# Side-chain edits in a nanobody against a CBS domain-containing protein

The nanobody covers a surface of strand, loop and helix on a CBS domain-containing protein from Rhodospirillales. The strands present small nonpolar side chains, and the helical part presents several glutamates. All structures are computed, and every binding outcome comes from a prediction rather than a measurement.

Target sequence: MLISGVLAYKGHKIYEISPGASLREAASLLLEKNIGAVICSDGSGGIVGILSERDIARAFARMGTDMIALSVADAMSRDVVACAADDHVEEILEIMTETRCRHIPVVKDGEVLGLVSIGDLVKASKRST

Starting nanobody: QVQLVESGGGLVQAGGSLRLSCAASGRRIGRYDMAWFRQAPGKEREFVAAVYKFRDPQYADSVKGRFTISRDNAKNTVFLQMNSLKPEDTAVYYCAAHYNTLVLVTAEKAAYWGQGTQVTVSS

This is the structural model for those sequences.
Amino acid sequence: MLISGVLAYKGHKIYEISPGASLREAASLLLEKNIGAVICSDGSGGIVGILSERDIARAFARMGTDMIALSVADAMSRDVVACAADDHVEEILEIMTETRCRHIPVVKDGEVLGLVSIGDLVKASKRST
Amino acid sequence: QVQLVESGGGLVQAGGSLRLSCAASGRRIGRYDMAWFRQAPGKEREFVAAVYKFRDPQYADSVKGRFTISRDNAKNTVFLQMNSLKPEDTAVYYCAAHYNTLVLVTAEKAAYWGQGTQVTVSS
Repeated sequence: MLISGVLAYKGHKIYEISPGASLREAASLLLEKNIGAVICSDGSGGIVGILSERDIARAFARMGTDMIALSVADAMSRDVVACAADDHVEEILEIMTETRCRHIPVVKDGEVLGLVSIGDLVKASKRST
Repeated sequence: QVQLVESGGGLVQAGGSLRLSCAASGRRIGRYDMAWFRQAPGKEREFVAAVYKFRDPQYADSVKGRFTISRDNAKNTVFLQMNSLKPEDTAVYYCAAHYNTLVLVTAEKAAYWGQGTQVTVSS
């Protein structure tokens, strides 16, 4: 099964947040949209990171209430592993395990098409068996 | 696990050319951004060139126009063509593999390294 098939099933909606936004704003966006992660982009349209619910939980665990002063940039993952729409699900699951990335942007022709989670790929893998 | 083995280094006169090869095994190189770094004695390891899945090839300013990175997916091999060599190009050259990313490669982010091959450019 290809990553493009996962996007067709899951949807192509992409949510973004500024790296200058607060973690509170990020958490509100994740809750409102019922998603586990958002893409962090600056005003130039470039991706600078990924912020997940886990990143916010880690910030709270490390800083307690001092995390209120942190921005998205302070907590986001800056090593943005990516995949192509024509990549195989099983291959990307292997990469997610090796890198410990739970969310990976999908890229085609220089554009981000969507964001897939390990849960999305596990669900797709079970349908393929 | 990916294993990277460099070859093609050696002694060459200034103005000459060498072609380095990096043969990969264990996995296909198309799953990685591939890069060359180099380290001269007493200096920090520095970026030379990279070939990416999602970006155009990248070169250090000191080698632009003289070096060309390429890959042959059928041979699972990355190449560095080095032309117009200078004594300051003398270094151990390392092949590195990085997971495909949207950001530029760095030595710190390499997932796998080769053992290196010596290039010596005499004046």

Numbering is sequential along each chain and follows no antibody scheme. At the start, binder residues 100–102 in CDR3 run along target V80–A82, with F54 of CDR2 alongside, while CDR1 arginines face target E91, E94 and E98. Each design is made from, and compared with, the best one so far, called the baseline.

(1) F54→L replaces the CDR2 ring that rests on target A82, C83, A84 and V107. Much weaker binding is computed for this edit. The model cannot place the variant reliably, so its contacts are unknown, but leucine may cover this nonpolar patch less well than a flat ring.

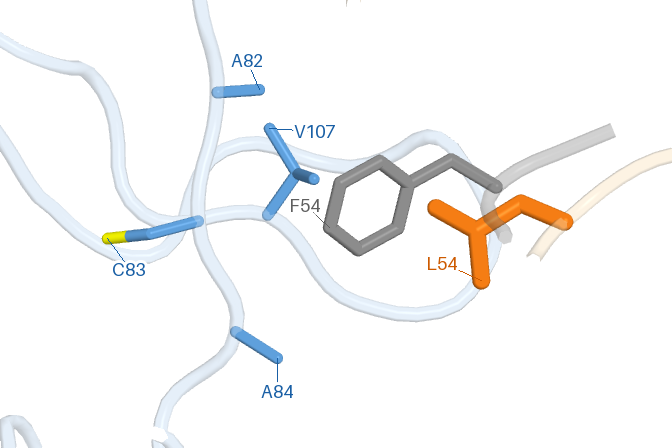
F54→L is shown beside target A82, C83, A84 and V107, with the old side chain gray, the new one orange and target residues blue. In every panel, a dashed line is a polar contact in that particular model; only those that persist from model to model count as bonds in the text.

(2) K109→Q removes the charge from a CDR3 residue that only grazes target D79. With this edit, the binder is predicted to bind better. Q109 settles against D79, binder T101 trades its packing for a hydrogen bond to the target V80 backbone, and binder V103 reaches V80, although binder L102 leaves target I47. The gain may reflect a reseating of the loop. This design becomes the baseline.

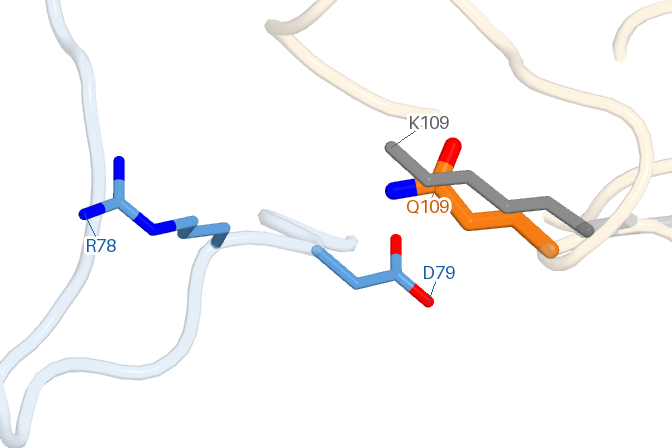
K109→Q is shown beside target R78 and D79.

(3) F54→Y adds a hydroxyl to the ring covering target A82, C83, A84 and V107. The edit greatly weakens predicted binding. No dependable pose emerges, and one possible reason is that this nonpolar patch accommodates a hydroxyl poorly.

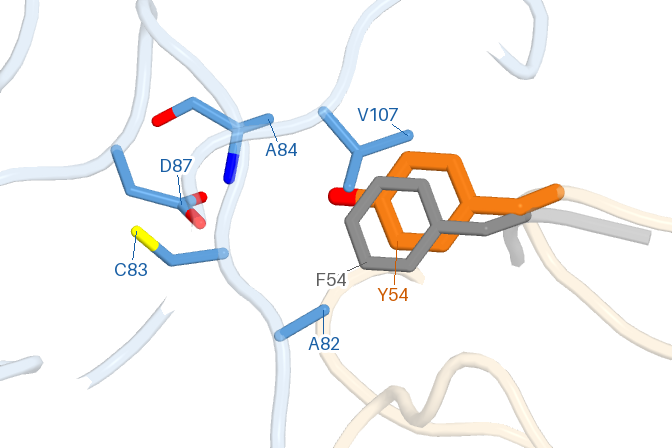
F54→Y is shown with target A82, C83, A84, D87 and V107.

(4) N100→H changes a CDR3 residue whose backbone hydrogen-bonds to that of target A82. The variant is expected to bind the target better. H100 makes the same bond, so the contacts do not explain the gain. The baseline now carries K109→Q/N100→H.

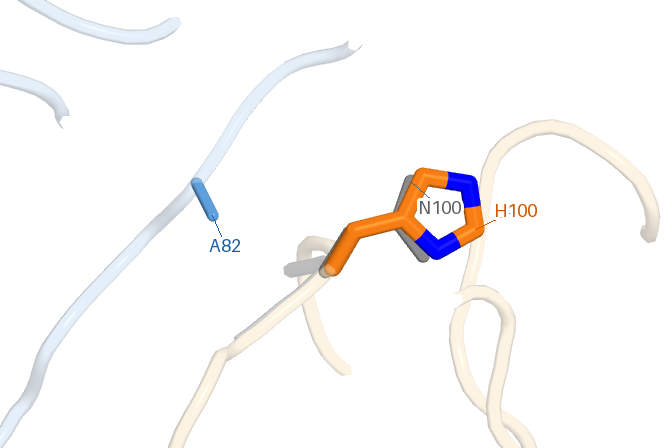
N100→H is shown beside target A82.

(5) Y99→G/Q109→Y alters two CDR3 residues. Y99 lies against target V81, I95, E98 and T99 and hydrogen-bonds to E98, while Q109 touches target D79. The binder with these edits falls far below the baseline in predicted binding. G99 scarcely reaches the target, and Y109 contacts target R78 and D79. Binder Y32 and H98 gain hydrogen bonds to target E98 and D79, respectively. Losing the Y99 ring probably outweighs these additions, though the two edits are not separated.

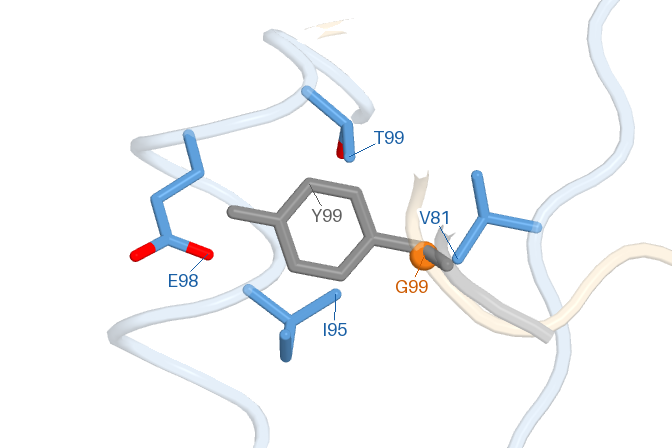
Y99→G is shown with target V81, I95, E98 and T99.

(6) Y112→N replaces a CDR3 tyrosine that has no lasting contact with the target. Computed binding is essentially unaltered. N112 also makes no stable contact, consistent with a position that contributes little to the interface. The edit is not carried forward.

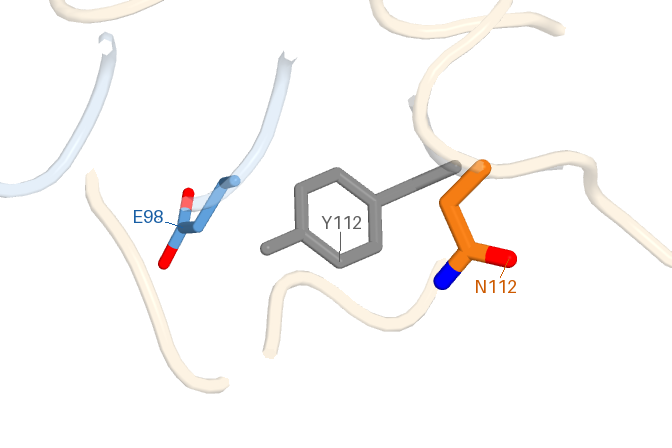
Y112→N is shown with target E98.

(7) Y99→R/H100→F replaces both the ring on target V81, I95, E98 and T99 and the residue paired with the target A82 backbone. Here the binder ends up with far worse predicted binding. Its placement is uncertain. Arginine could complement E98 but may fit the nonpolar neighbors poorly, and F100 may share the blame.

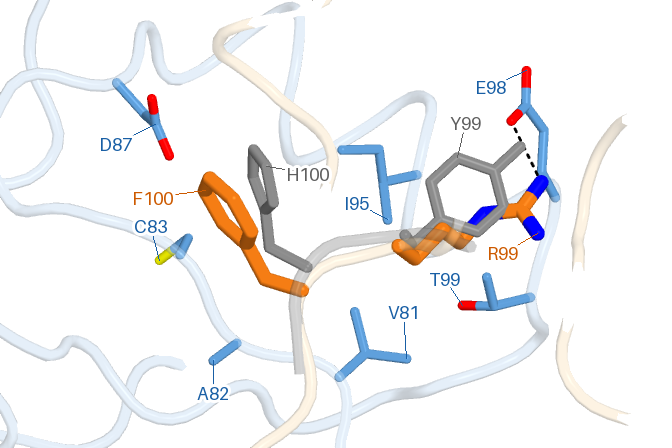
Y99→R/H100→F is shown with target V81, A82, C83, D87, I95, E98 and T99.

(8) R31→G/Y99→G removes a CDR1 salt bridge to target E91 and the ring spanning target V81, I95, E98 and T99. The pair sharply weakens modelled binding. No reliable complex results. Losing two contacting side chains and adding backbone flexibility could both matter, but each edit's share is unknown.

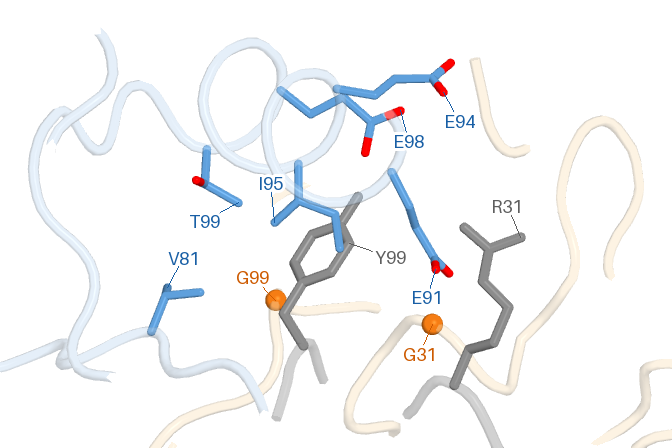
R31→G/Y99→G is shown with target V81, E91, E94, I95, E98 and T99.

(9) L102→H changes the CDR3 leucine that sits among target V80, A82, P105 and V107 and shares a backbone hydrogen bond with V80. The variant is expected to bind far worse. H102 keeps that bond, adds another to the V80 backbone and touches target I47, but loses P105 and V107. Binder K53 gains a salt bridge to target D86, while binder Q109 leaves target D79. The new polar contacts apparently cannot replace leucine's fit in a hydrophobic pocket.

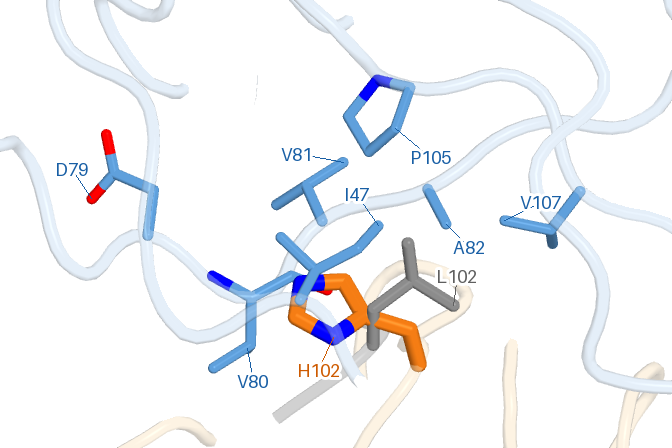
L102→H is shown with target residues including I47, V80, A82, P105 and V107.

(10) Y99→K/L102→Y replaces the ring on target V81, I95, E98 and T99 and the leucine on target V80, A82, P105 and V107. This binder is predicted to underperform the baseline by a wide margin. The model settles on no trustworthy arrangement. Lysine lacks a broad packing face and tyrosine may crowd the pocket, so either edit could be responsible.

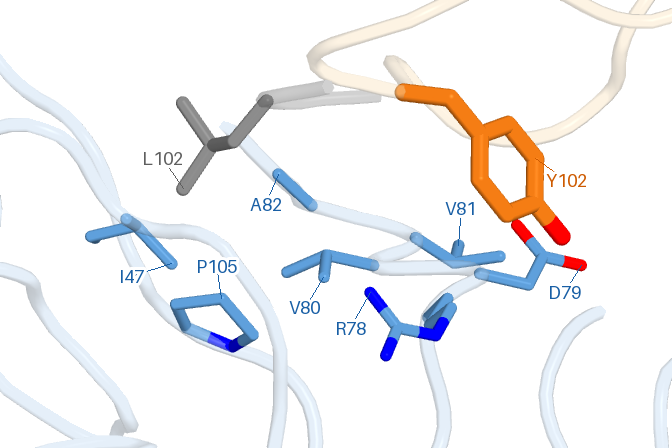
L102→Y is laid onto the earlier design's pose, near target residues including I47, V80, A82 and P105.

(11) H100→Y enlarges the residue paired with the target A82 backbone. The computed result is much weaker binding. Y100 retains the backbone bond, but neighboring binder Y99 loses contact with target V81, suggesting that the larger ring disturbs how the loop sits.

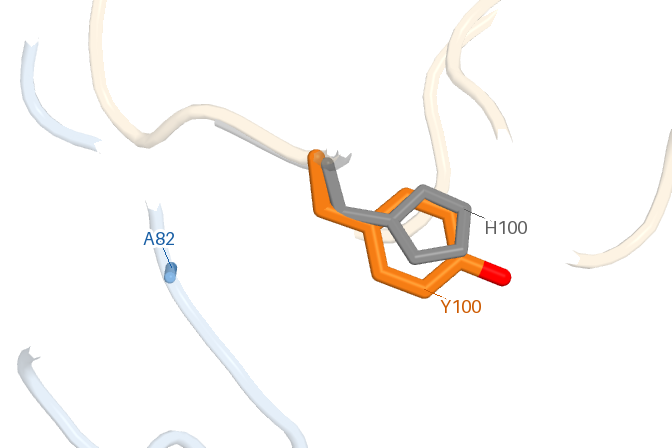
H100→Y is shown beside target A82.

(12) F54→Y, now on the baseline containing H100, again modifies the ring on target A82, C83, A84 and V107. In this setting, the binder is predicted to bind worse. Y54 touches A82 and V107 but loses C83 and A84, which suggests that the hydroxyl displaces the ring from part of the patch.

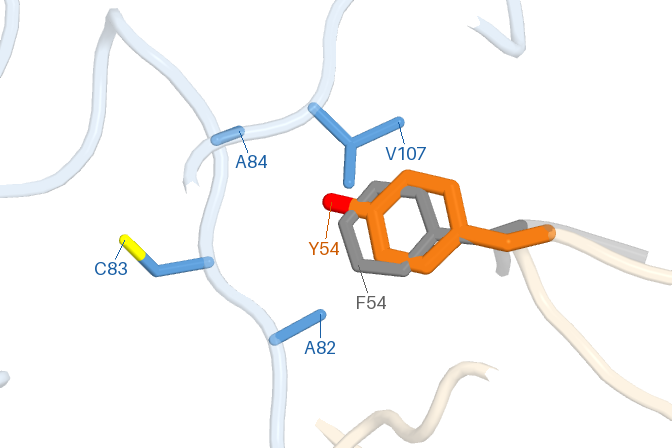
F54→Y is shown with target A82, C83, A84 and V107.

(13) F54→K puts a flexible, charged chain in place of the same ring on target A82–A84 and V107. The edit severely weakens predicted binding. No pose is well supported. As with leucine and tyrosine, the likely cause is the loss of a flat, wholly nonpolar side chain.

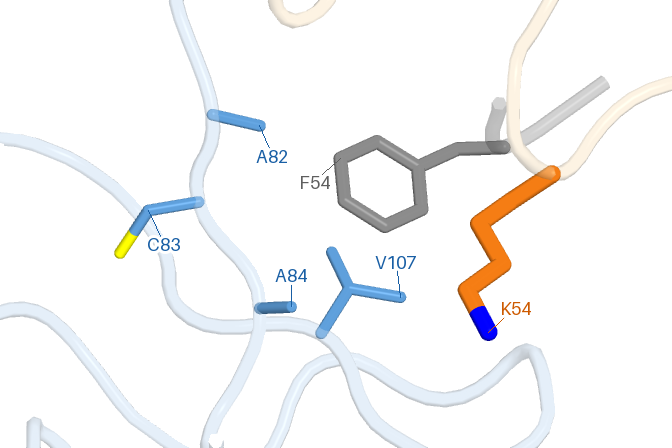
F54→K is laid onto the earlier design's pose, beside target A82, C83, A84 and V107.

(14) Y99→L substitutes a smaller aliphatic group for the tyrosine that touches target V81, I95 and T99 and hydrogen-bonds to E98. The variant is expected to bind much worse. L99 retains only V81. Hydrophobicity alone thus seems insufficient without the reach and hydroxyl that let tyrosine engage the helix.

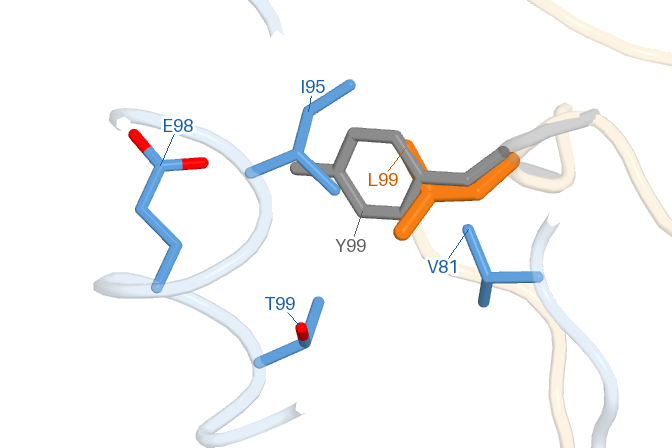
Y99→L is shown with target V81, I95, E98 and T99.

(15) R31→H replaces the CDR1 arginine that lies against target E91 and forms a salt bridge with it. This binder trails the baseline in predicted binding. H31 holds no stable target contact, probably because histidine is shorter and mostly uncharged.

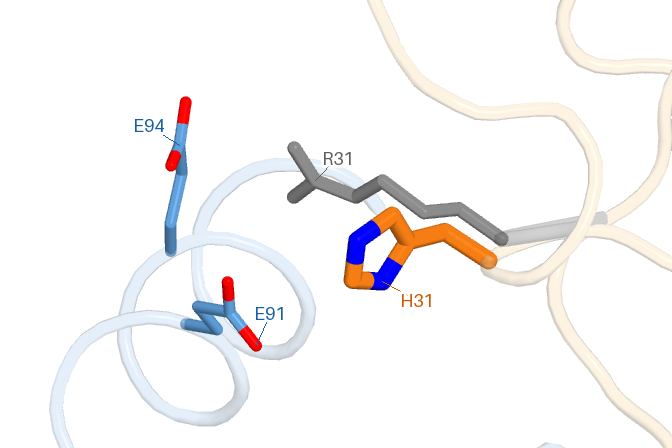
R31→H is shown with target E91 and E94.

(16) I29→A/L104→P changes one residue in CDR1 and one in CDR3, neither in regular contact with the target. Tighter binding is computed for the pair. The new residues make no lasting contact either, but binder R28 now lies against target E91 and forms salt bridges with E94 and E98. Alanine may let CDR1 shift and proline may stiffen CDR3, though neither can be credited alone. Both edits enter the baseline.

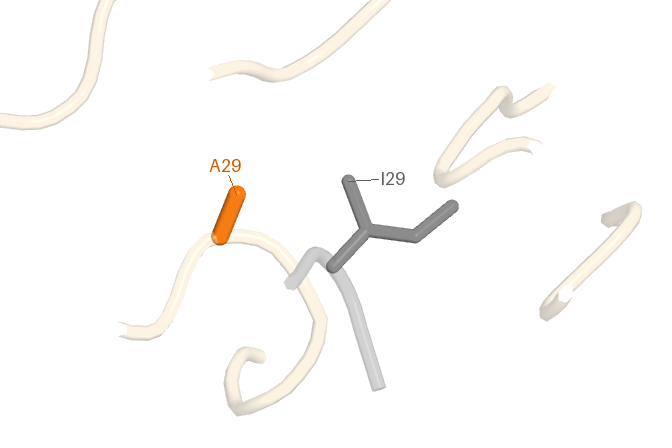
I29→A is shown, with no target residue near enough to be drawn.

(17) L102→F enlarges the leucine that contacts target V80, A82, P105 and V107 and pairs with the V80 backbone. With this edit, predicted binding ends up far worse. F102 touches target I47, V80, P105 and V107 but loses A82 and the backbone bond. Its bulk probably pushes the loop away from the target.

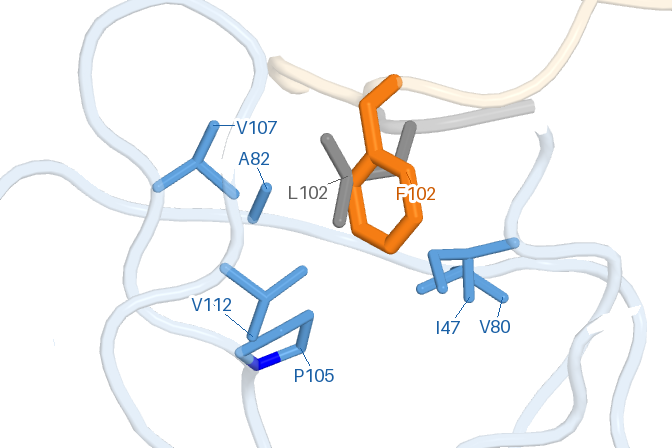
L102→F is shown with target I47, V80, A82, P105, V107 and V112.

The best design overall is design 16, which carries I29→A/N100→H/L104→P/K109→Q. It has a confidently modelled interface and is predicted to bind far better than the starting nanobody.

Final nanobody: QVQLVESGGGLVQAGGSLRLSCAASGRRAGRYDMAWFRQAPGKEREFVAAVYKFRDPQYADSVKGRFTISRDNAKNTVFLQMNSLKPEDTAVYYCAAHYHTLVPVTAEQAAYWGQGTQVTVSS

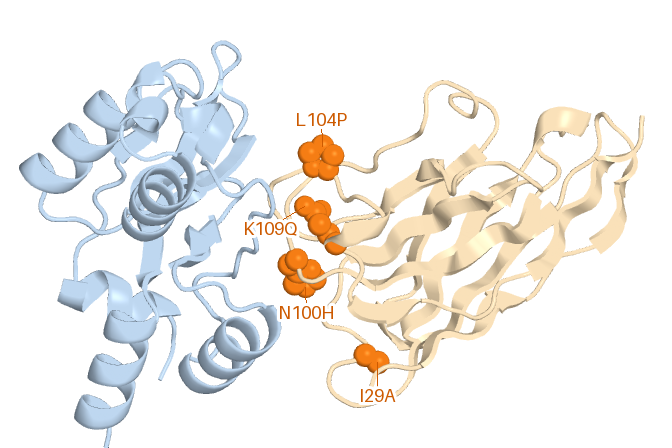
The final complex is shown with the target pale blue, the binder pale orange and the side chains that differ from the start as orange spheres.

Against this target, the predictions favor three closely fitted binder side chains: phenylalanine at 54 over target A82–A84 and V107, tyrosine at 99 reaching from target V81 to the helix, and leucine at 102 among target V80, A82, P105 and V107. They also favor keeping the CDR3 backbone bonds to target V80 and A82, with histidine at binder position 100 and glutamine at 109. In CDR1, arginines at 27, 28 and 31 complement target D87, E91, E94 and E98, and the binder pair A29 and P104 appears to help indirectly. The edits disfavored by the predictions add polarity at binder position 54 or 102, remove the ring at 54 or 99, enlarge 102, place tyrosine at 100, or give up the arginine at 31.